Side-chain changes in a minibinder against RNA polymerase subunit beta

A lone phenylalanine, with three arginines just before it and a lysine just after, marks the binding site on this target, the beta subunit of DNA-directed RNA polymerase from Rothia. The sequence used may be only one domain of the protein. All structures and outcomes here were predicted by computer, and none was measured in an experiment.

Target sequence: MSERERAETAQTQPEQQTQPEAQNQPEVGSQPGGLTPVERRILEVERRRFKHQGSKEKAIIAAGFTPIAYYQRLNVMLDDERVRAAAPQIIDVLRARRDTD

Starting binder, a 93-residue minibinder: SKEEKIKILEEVKKLFMEMILTHDEGENDKLEKKILDKLDKLAKEMGGSKEAIELIKELVEIVKAYNKKDNDDYDNDEAYAEVSSIIEKLKKQ

Modelled complex:
């Protein structure tokens, strides 16, 4: 039973195939907008002004993430068109910065 | 000239983008100064247009407020959108 050649589908983005936002976006509380609660918390941290990196790290931890998990998830979010639609300006800024570093 | 105006405005947009991504107080102060110096030059060159001066003043206030805030009341996404909108309006002046 080989498989699951679904892997070859470039649409490994389940949110495009998962129409019920309340299902694949766990803990969604029926807030349609294309963002899960986890994604929303990450963007809330990203949209805040921090004068020091240590202050940002404290906010990341207070939001319920380790710094490693936070940035791993943020990196995935940068390439997600659904997330970009919800916060286009900050996503474009973050992507552009990575391209020039 | 119009080309010089557009060049200055794009430089301001890029500097503000760097402010959003930089969590270092000293670096952000340097970026703010660069932005304000460029906007001061632009204001002197466009001083004959009341609408342009008002837009430049609004942009100055946004940048200064952003640099002073270390709090929840400034949304980076919204701030960048406001800055970009004003810059596009100035390009058309």
């Amino acid at each position: 039973m080989s498989e699951r050649e679904r892997a070859e589908t470039a649409q490994t983005q389940p949110e495009q195939q998962t129409q019920p936002e309340a299902q694949n976006q766990p803990e969604v509380g029926s807030q349609p907008g294309g963002l899960t609660p986890v994604e929303r918390r990450i963007l809330e941290v990203e949209r805040r002004r921090f004068k020091h990196q240590g202050s940002k790290e404290k906010a990341i931890i207070a939001a319920g993430f380790t710094p490693i998990a936070y940035y791993q998830r943020l990196n995935v979010m940068l390439d997600d068109e659904r997330v970009r639609a919800a916060a286009p300006q900050i996503i474009d800024v973050l992507r552009a910065r990575r391209d020039t570093d | 000239s119009k080309e010089e105006k557009i060049k200055i405005l794009e430089e301001v947009k890029k500097l503000f983008m760097e402010m959003i991504l930089t969590h270092d107080e000293g670096e952000n102060d340097k970026l703010e100064k660069k932005i304000l110096d460029k906007l001061d030059k632009l204001a002197k060159e466009m001083g004959g247009s009341k609408e342009a001066i008002e837009l430049i003043k609004e942009l100055v206030e946004i940048v200064k407020a952003y640099n002073k805030k270390d709090n929840d009341d400034y949304d980076n996404d919204e701030a960048y959108a406001e800055v970009s909108s004003i810059i596009e309006k100035l390009k058309k002046q």

In the starting model, the binder's His23, Glu25, Tyr66, Asn67 and Asp70 gathered around the target loop containing Arg49, Phe50 and Lys51. Binder Asp72 and Asp75 formed salt bridges with target Arg48 and Arg47, respectively. On a neighbouring target helix, Val93 was covered by binder Met17, Leu21 and Tyr80, while Gln89 and Ile90 met binder Asp77. Each variant was made from the running best and compared with it. All changes are to the binder.

Variant 1. T22N with K69M ranked far lower than the starting design. Both binder loop residues had only grazed the target, Thr22 near Arg49, Phe50 and Arg97, and Lys69 near Arg49 and Lys51. The variant could not be placed on the target with confidence, and such faint original contacts do not explain why.

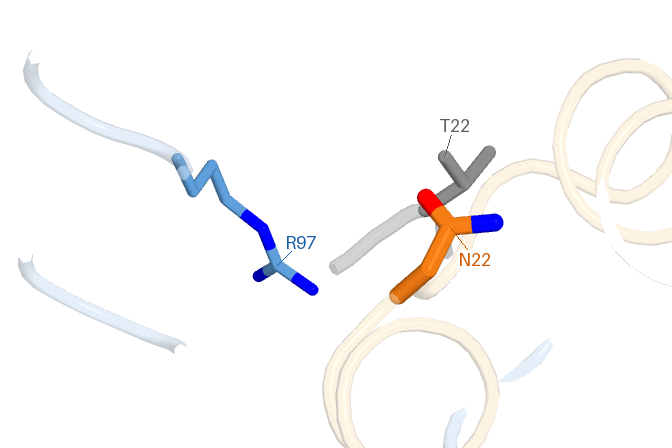
T22N beside target Arg97, with the old side chain in gray, the new one in orange and the target in blue. Here and below, any dashes link polar atoms that lie close in one sampled model; the description keeps to bonds found in a majority of the models.

Variant 2. K69Q, Y74Q and A81I came out far behind in the prediction, with no reliable binding pose. Binder Lys69 and Tyr74 had lain at the fringe of the target's basic loop, while Ala81, in the fourth helix, had packed against target Gln89. A branched isoleucine may not fit where a methyl group sat, although either loop change could also be responsible.

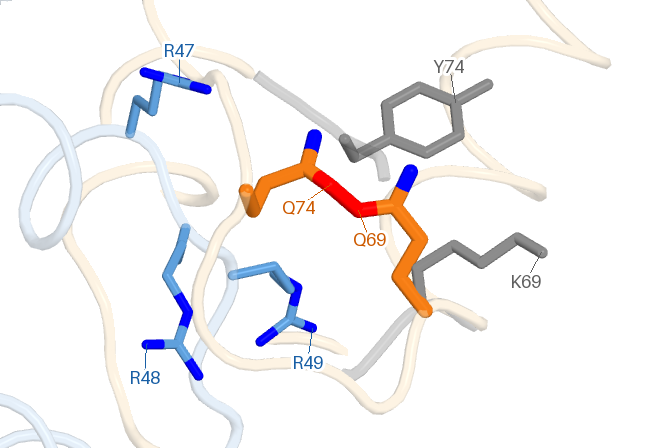
Y74Q and K69Q, laid onto the earlier pose, with target Arg47, Arg48 and Arg49.

Variant 3. The combination of D72Q, Y80I and A81W was a much poorer predicted binder and had no dependable pose. It removed the charge that paired binder Asp72 with target Arg48, took away the aromatic ring resting on target Val93, and put the largest side chain next to target Gln89. Any of these could have been costly.

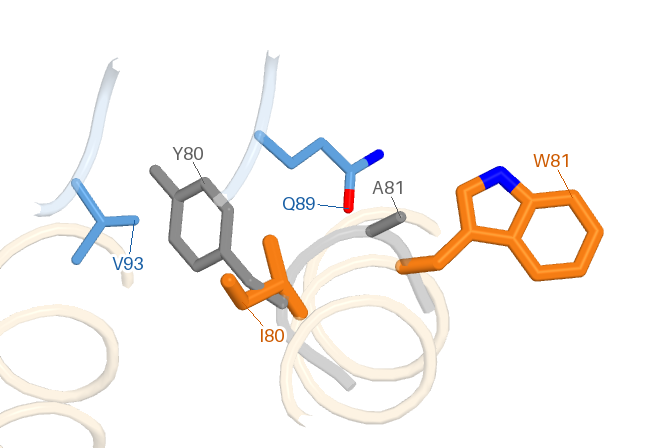
Y80I and A81W with target Gln89 and Val93.

Variant 4. With L21M and Y80K, predicted affinity decreased sharply. Binder Leu21, in the first helix, had packed against target Val93, Leu94 and Arg97, and Tyr80 had shared Val93. No convincing complex emerged. Lysine is a plausible liability, since it brings positive charge to a greasy spot on a basic site, but its effect cannot be separated from that of methionine.

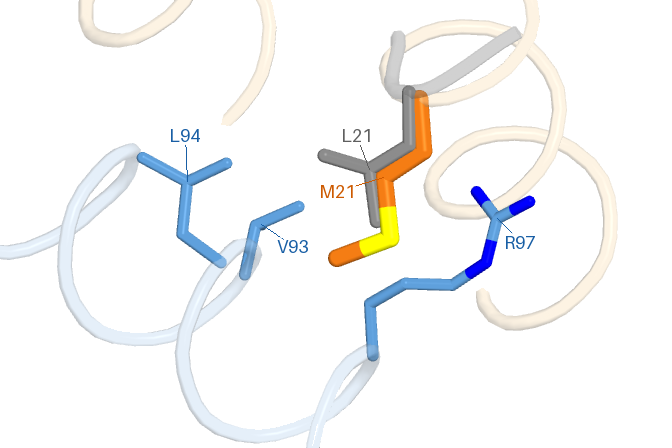
L21M, laid onto the earlier pose, with target Val93, Leu94 and Arg97.

Variant 5. K68R, Y74E and D75Y were together far inferior by the score, and the pose was uncertain. Binder Lys68 and Tyr74 had made little contact, but Asp75 had both packed against target Arg47 and paired with its charge. Tyrosine cannot form that salt bridge, and a new acid one position earlier was evidently not enough to rescue the combination.

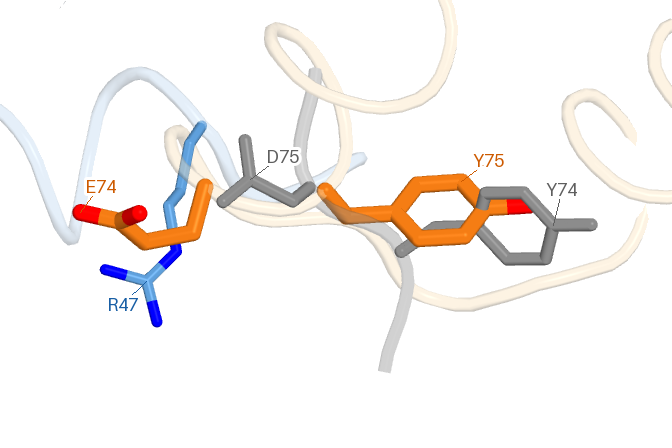
Y74E and D75Y, laid onto the earlier pose, with target Arg47.

Variant 6. L21Y plus K68F ranked much lower, leaving no trustworthy pose. Tyrosine may be too bulky for the space that binder Leu21 filled among target Val93, Leu94 and Arg97. Phenylalanine, however, also replaced a charged residue in the third helix that had scarcely reached target Lys51, so the cause is unresolved.

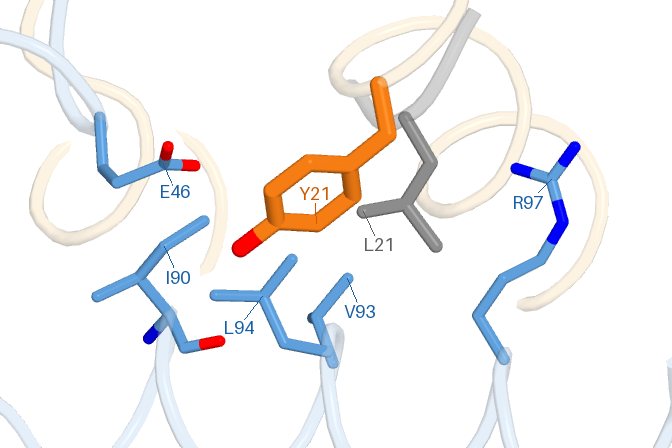
L21Y, laid onto the earlier pose, with target Glu46, Ile90, Val93, Leu94 and Arg97.

Variant 7. E18D and L21V came out ahead in the prediction and became the running best. Binder Asp18 only brushed target Arg97, as the glutamate had. The smaller Val21 gave up Val93 and Leu94, but still packed against Arg97 and now hydrogen-bonded to it through its own backbone. Elsewhere, binder Ile20 settled onto target Val93, while Asn28 and the backbone of Lys69 gained hydrogen bonds to target Arg49. The benefit may have come from this wider adjustment, and neither change can be credited alone.

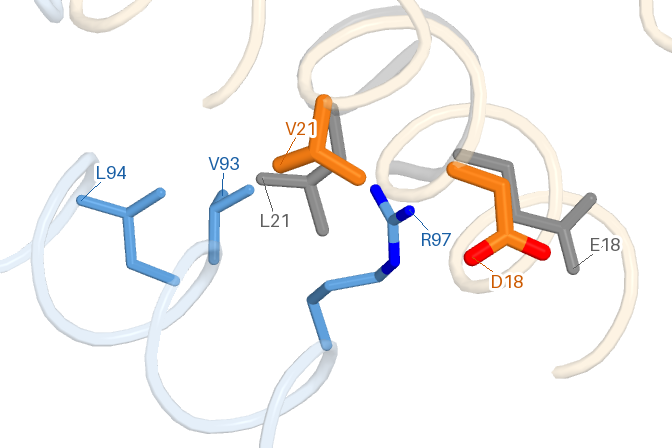
L21V and E18D with target Val93, Leu94 and Arg97.

Variant 8. Y66M, D72K and Y74F gave a far poorer predicted binder than the new running best, with no credible pose. Binder Tyr66 had packed against target Arg49 and hydrogen-bonded to it through the backbone. Methionine keeps that backbone but lacks the flat ring that suits an arginine. Lys72, meanwhile, put a like charge where an aspartate had paired with target Arg48, and Phe74 dropped a peripheral hydroxyl.

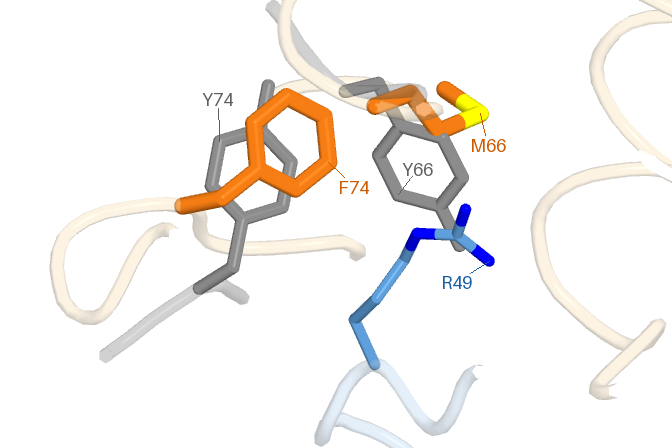
Y66M and Y74F, laid onto the earlier pose, with target Arg49.

Variant 9. Predicted affinity fell steeply with D24W, D72L and D77G, and no pose was well supported. Binder Asp24 had shared a backbone hydrogen bond with target Lys51, and Asp72 a salt bridge with Arg48. Asp77 had paired with target Arg47 and hydrogen-bonded to the backbone of Ile90. Losing three acids at once probably weakened the attraction to this positively charged surface.

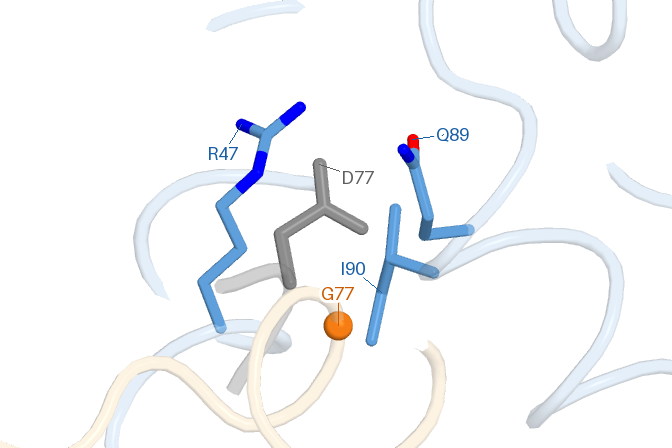
D77G with target Arg47, Gln89 and Ile90.

Variant 10. T22Y, Y66L and Y74E ranked far below the running best and could not be positioned reliably. Binder Thr22 and Tyr74 had been marginal contacts, so the clearest loss was the ring of Tyr66 against target Arg49. The extra bulk at loop position 22 offers another possible explanation.

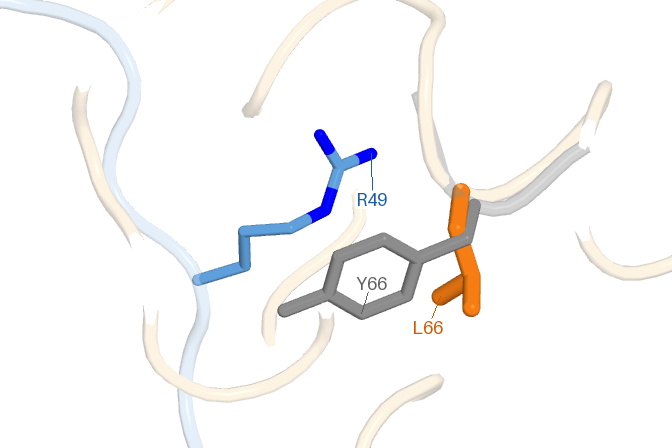
Y66L with target Arg49.

Variant 11. D24A, N67H and K68R finished well behind in the prediction, without a settled pose. Binder Asn67 had hydrogen-bonded to target Arg49 and, through its backbone, to Lys51, and a histidine ring may not reproduce that geometry. Ala24 could in principle keep the backbone bond to Lys51, but it removed a nearby negative charge. Position 68 had hardly contacted the target.

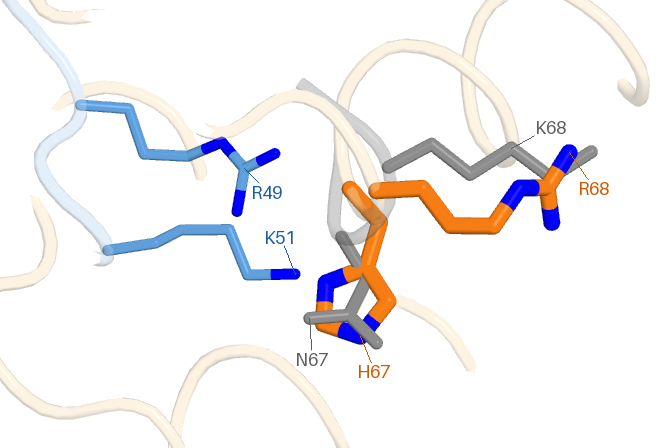
N67H and K68R with target Arg49 and Lys51.

Variant 12. V21L, D77E and A81G were far superior by the score, and all three were carried forward alongside Asp18. The restored binder Leu21 packed against target Val93 and Arg97, while Ile20 left Val93. Glu77 lost the aspartate's salt bridge to target Arg47, but lay along Ala87, Pro88, Gln89 and Ile90 and hydrogen-bonded to the backbone of the last two. Backbone NH groups at the start of a helix are good partners for a carboxylate, and the longer side chain may have reached them more comfortably. Gly81 largely withdrew from Gln89, perhaps making room, and binder Asn76 gained packing on target Ile90. The share of each change is unknown.

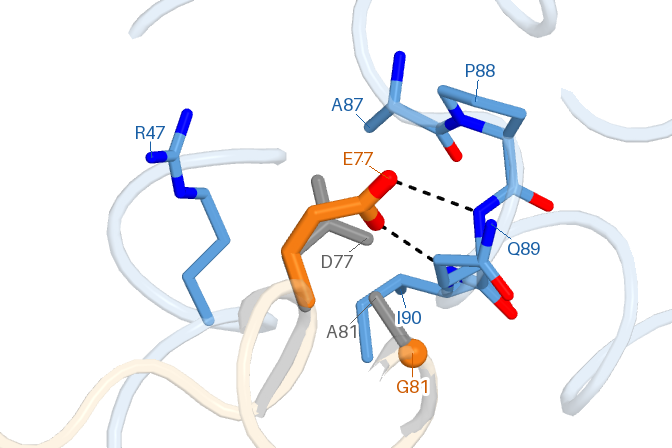
D77E and A81G with target Arg47, Ala87, Pro88, Gln89 and Ile90.

Variant 13. M17Q with K69N increased predicted affinity and became the running best. Binder Gln17 kept the methionine's contact with target Val93 but not with Ala96, and Ile20 returned to Val93. Asn69 lost the backbone hydrogen bond to target Arg49, and binder Asn28 and Asn71 also lost bonds to that arginine. Binder Asp70 exchanged a hydrogen bond to the backbone of target Lys51 for a salt bridge with its side chain. Removing a lysine near the basic loop may have helped, but variants 1 and 2 had also removed it, alongside other changes, so charge alone is an incomplete explanation.

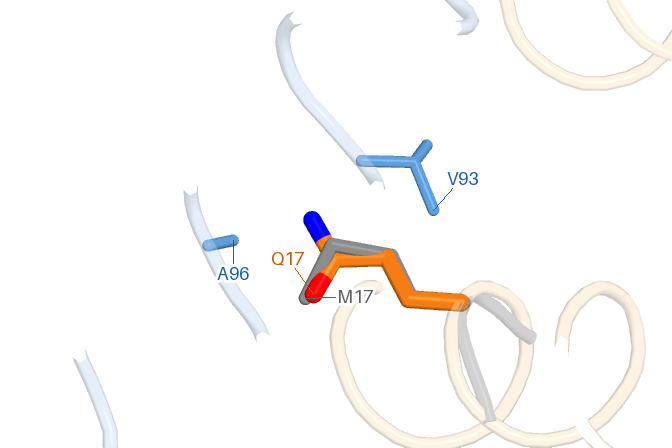
M17Q with target Val93 and Ala96.

Variant 14. Y66H, D75S and E77Q made a much poorer predicted binder whose placement was uncertain. Histidine offered target Arg49 a smaller ring, and serine could not keep the salt bridge to Arg47. Glutamine neutralized binder Glu77, which in the running best packed against Arg47 as well as bonding to the backbone of Gln89 and Ile90.

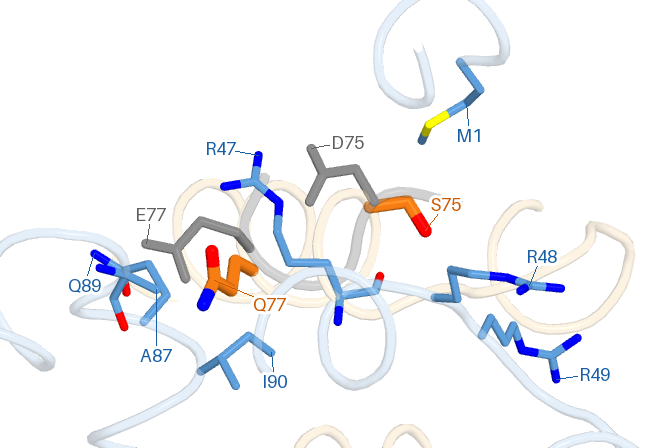
E77Q and D75S, laid onto the earlier pose, with target Met1, Arg47, Arg48, Arg49, Ala87, Gln89 and Ile90.

Variant 15. Q17I, D24K and E78K ranked far lower and yielded no confident complex. Binder Gln17 had rested on target Val93, Asp24 had bonded to the backbone of Lys51, and Glu78 had made no lasting contact. Isoleucine seems a reasonable neighbour for valine, so suspicion falls more on the two charge reversals, which could repel the basic site.

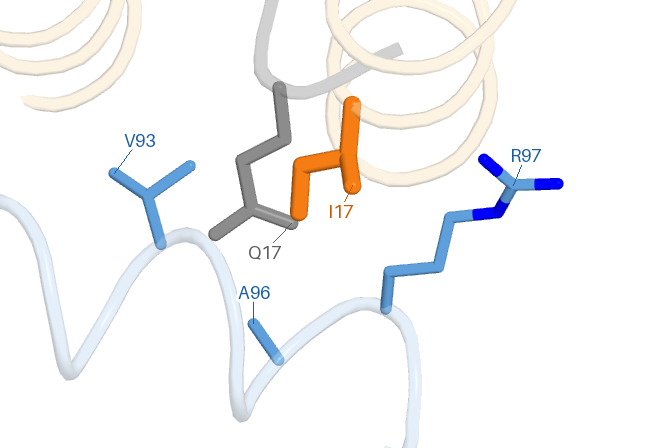
Q17I with target Val93, Ala96 and Arg97.

Variant 16. E77Q with E78K came out far behind, although this variant did have a modelled pose. Binder Gln77 packed on target Ala87, Gln89 and Ile90 and hydrogen-bonded to Gln89, but lost both bonds to the target backbone and its packing on Arg47 and Pro88. Lys78 had no consistent contact. Binder Asp24 lost its bond to target Lys51, and Asn76 lost Glu46 and Ile90. New contacts from binder Asp72 to Arg48 and Asn76 to Arg49 did not compensate. This suggests that an amide is a poor substitute for the carboxylate, though Lys78 may have contributed through its charge.

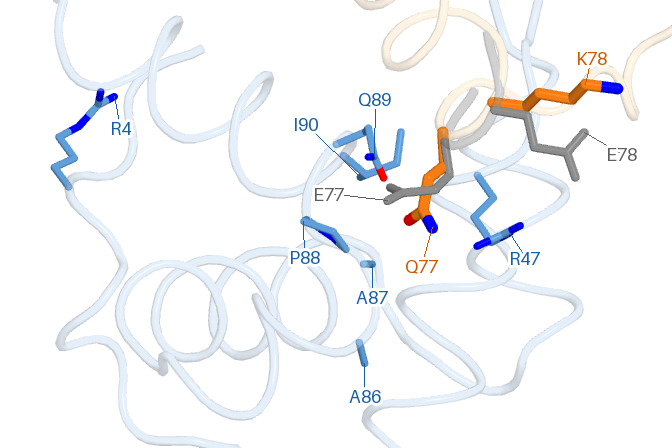
E77Q and E78K with target Arg4, Arg47, Ala86, Ala87, Pro88, Gln89 and Ile90.

Variant 17. Y66L and E78L lowered predicted affinity greatly, and no reliable pose remained. Leucine again replaced the binder's ring against target Arg49, while the other change removed an acid with no regular target partner. Every replacement of Tyr66 had accompanied a large drop, which points to the tyrosine, though it was never changed alone.

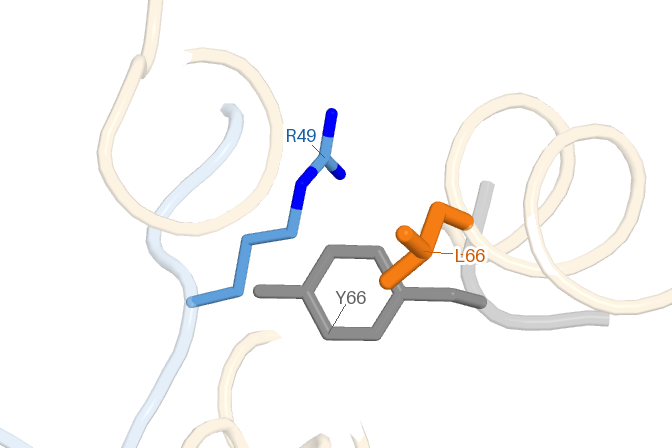
Y66L with target Arg49.

The best design overall was variant 13, which differed from the start by M17Q, E18D, K69N, D77E and A81G. It ranked far higher than the starting design, and its interface was predicted with confidence.

Final sequence: SKEEKIKILEEVKKLFQDMILTHDEGENDKLEKKILDKLDKLAKEMGGSKEAIELIKELVEIVKAYNKNDNDDYDNEEAYGEVSSIIEKLKKQ

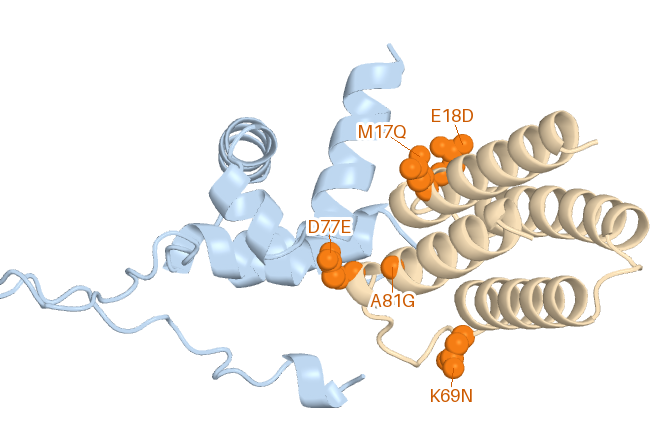
The final complex, with the target in pale blue, the binder in pale orange and the side chains that differ from the start as orange spheres.

The predictions favored a binder that met this basic site with acids and hydrogen bonds. Binder Glu77 addressed the backbone of target Gln89 and Ile90, Asp75 paired with Arg47, and Asp70 paired with Lys51. Tyr66 supplied a ring against target Arg49, and the backbones of Asp24 and Asn67 bonded to Lys51. His23 and Asn76 tied down the target backbone around Phe50 and Arg47, respectively, although neither was ever varied.

At target Val93, the favored arrangement was a modest aliphatic residue at binder position 21, supported by Gln17, Ile20 and the ring of Tyr80, with a very small residue at 81 beside target Gln89. The predictions argued against neutralizing or reversing the acids at 24, 72, 75, 77 and 78, replacing Tyr66 or Tyr80, and adding bulk at 21 or 81. Because every variant combined changes, these preferences are inferences from combinations.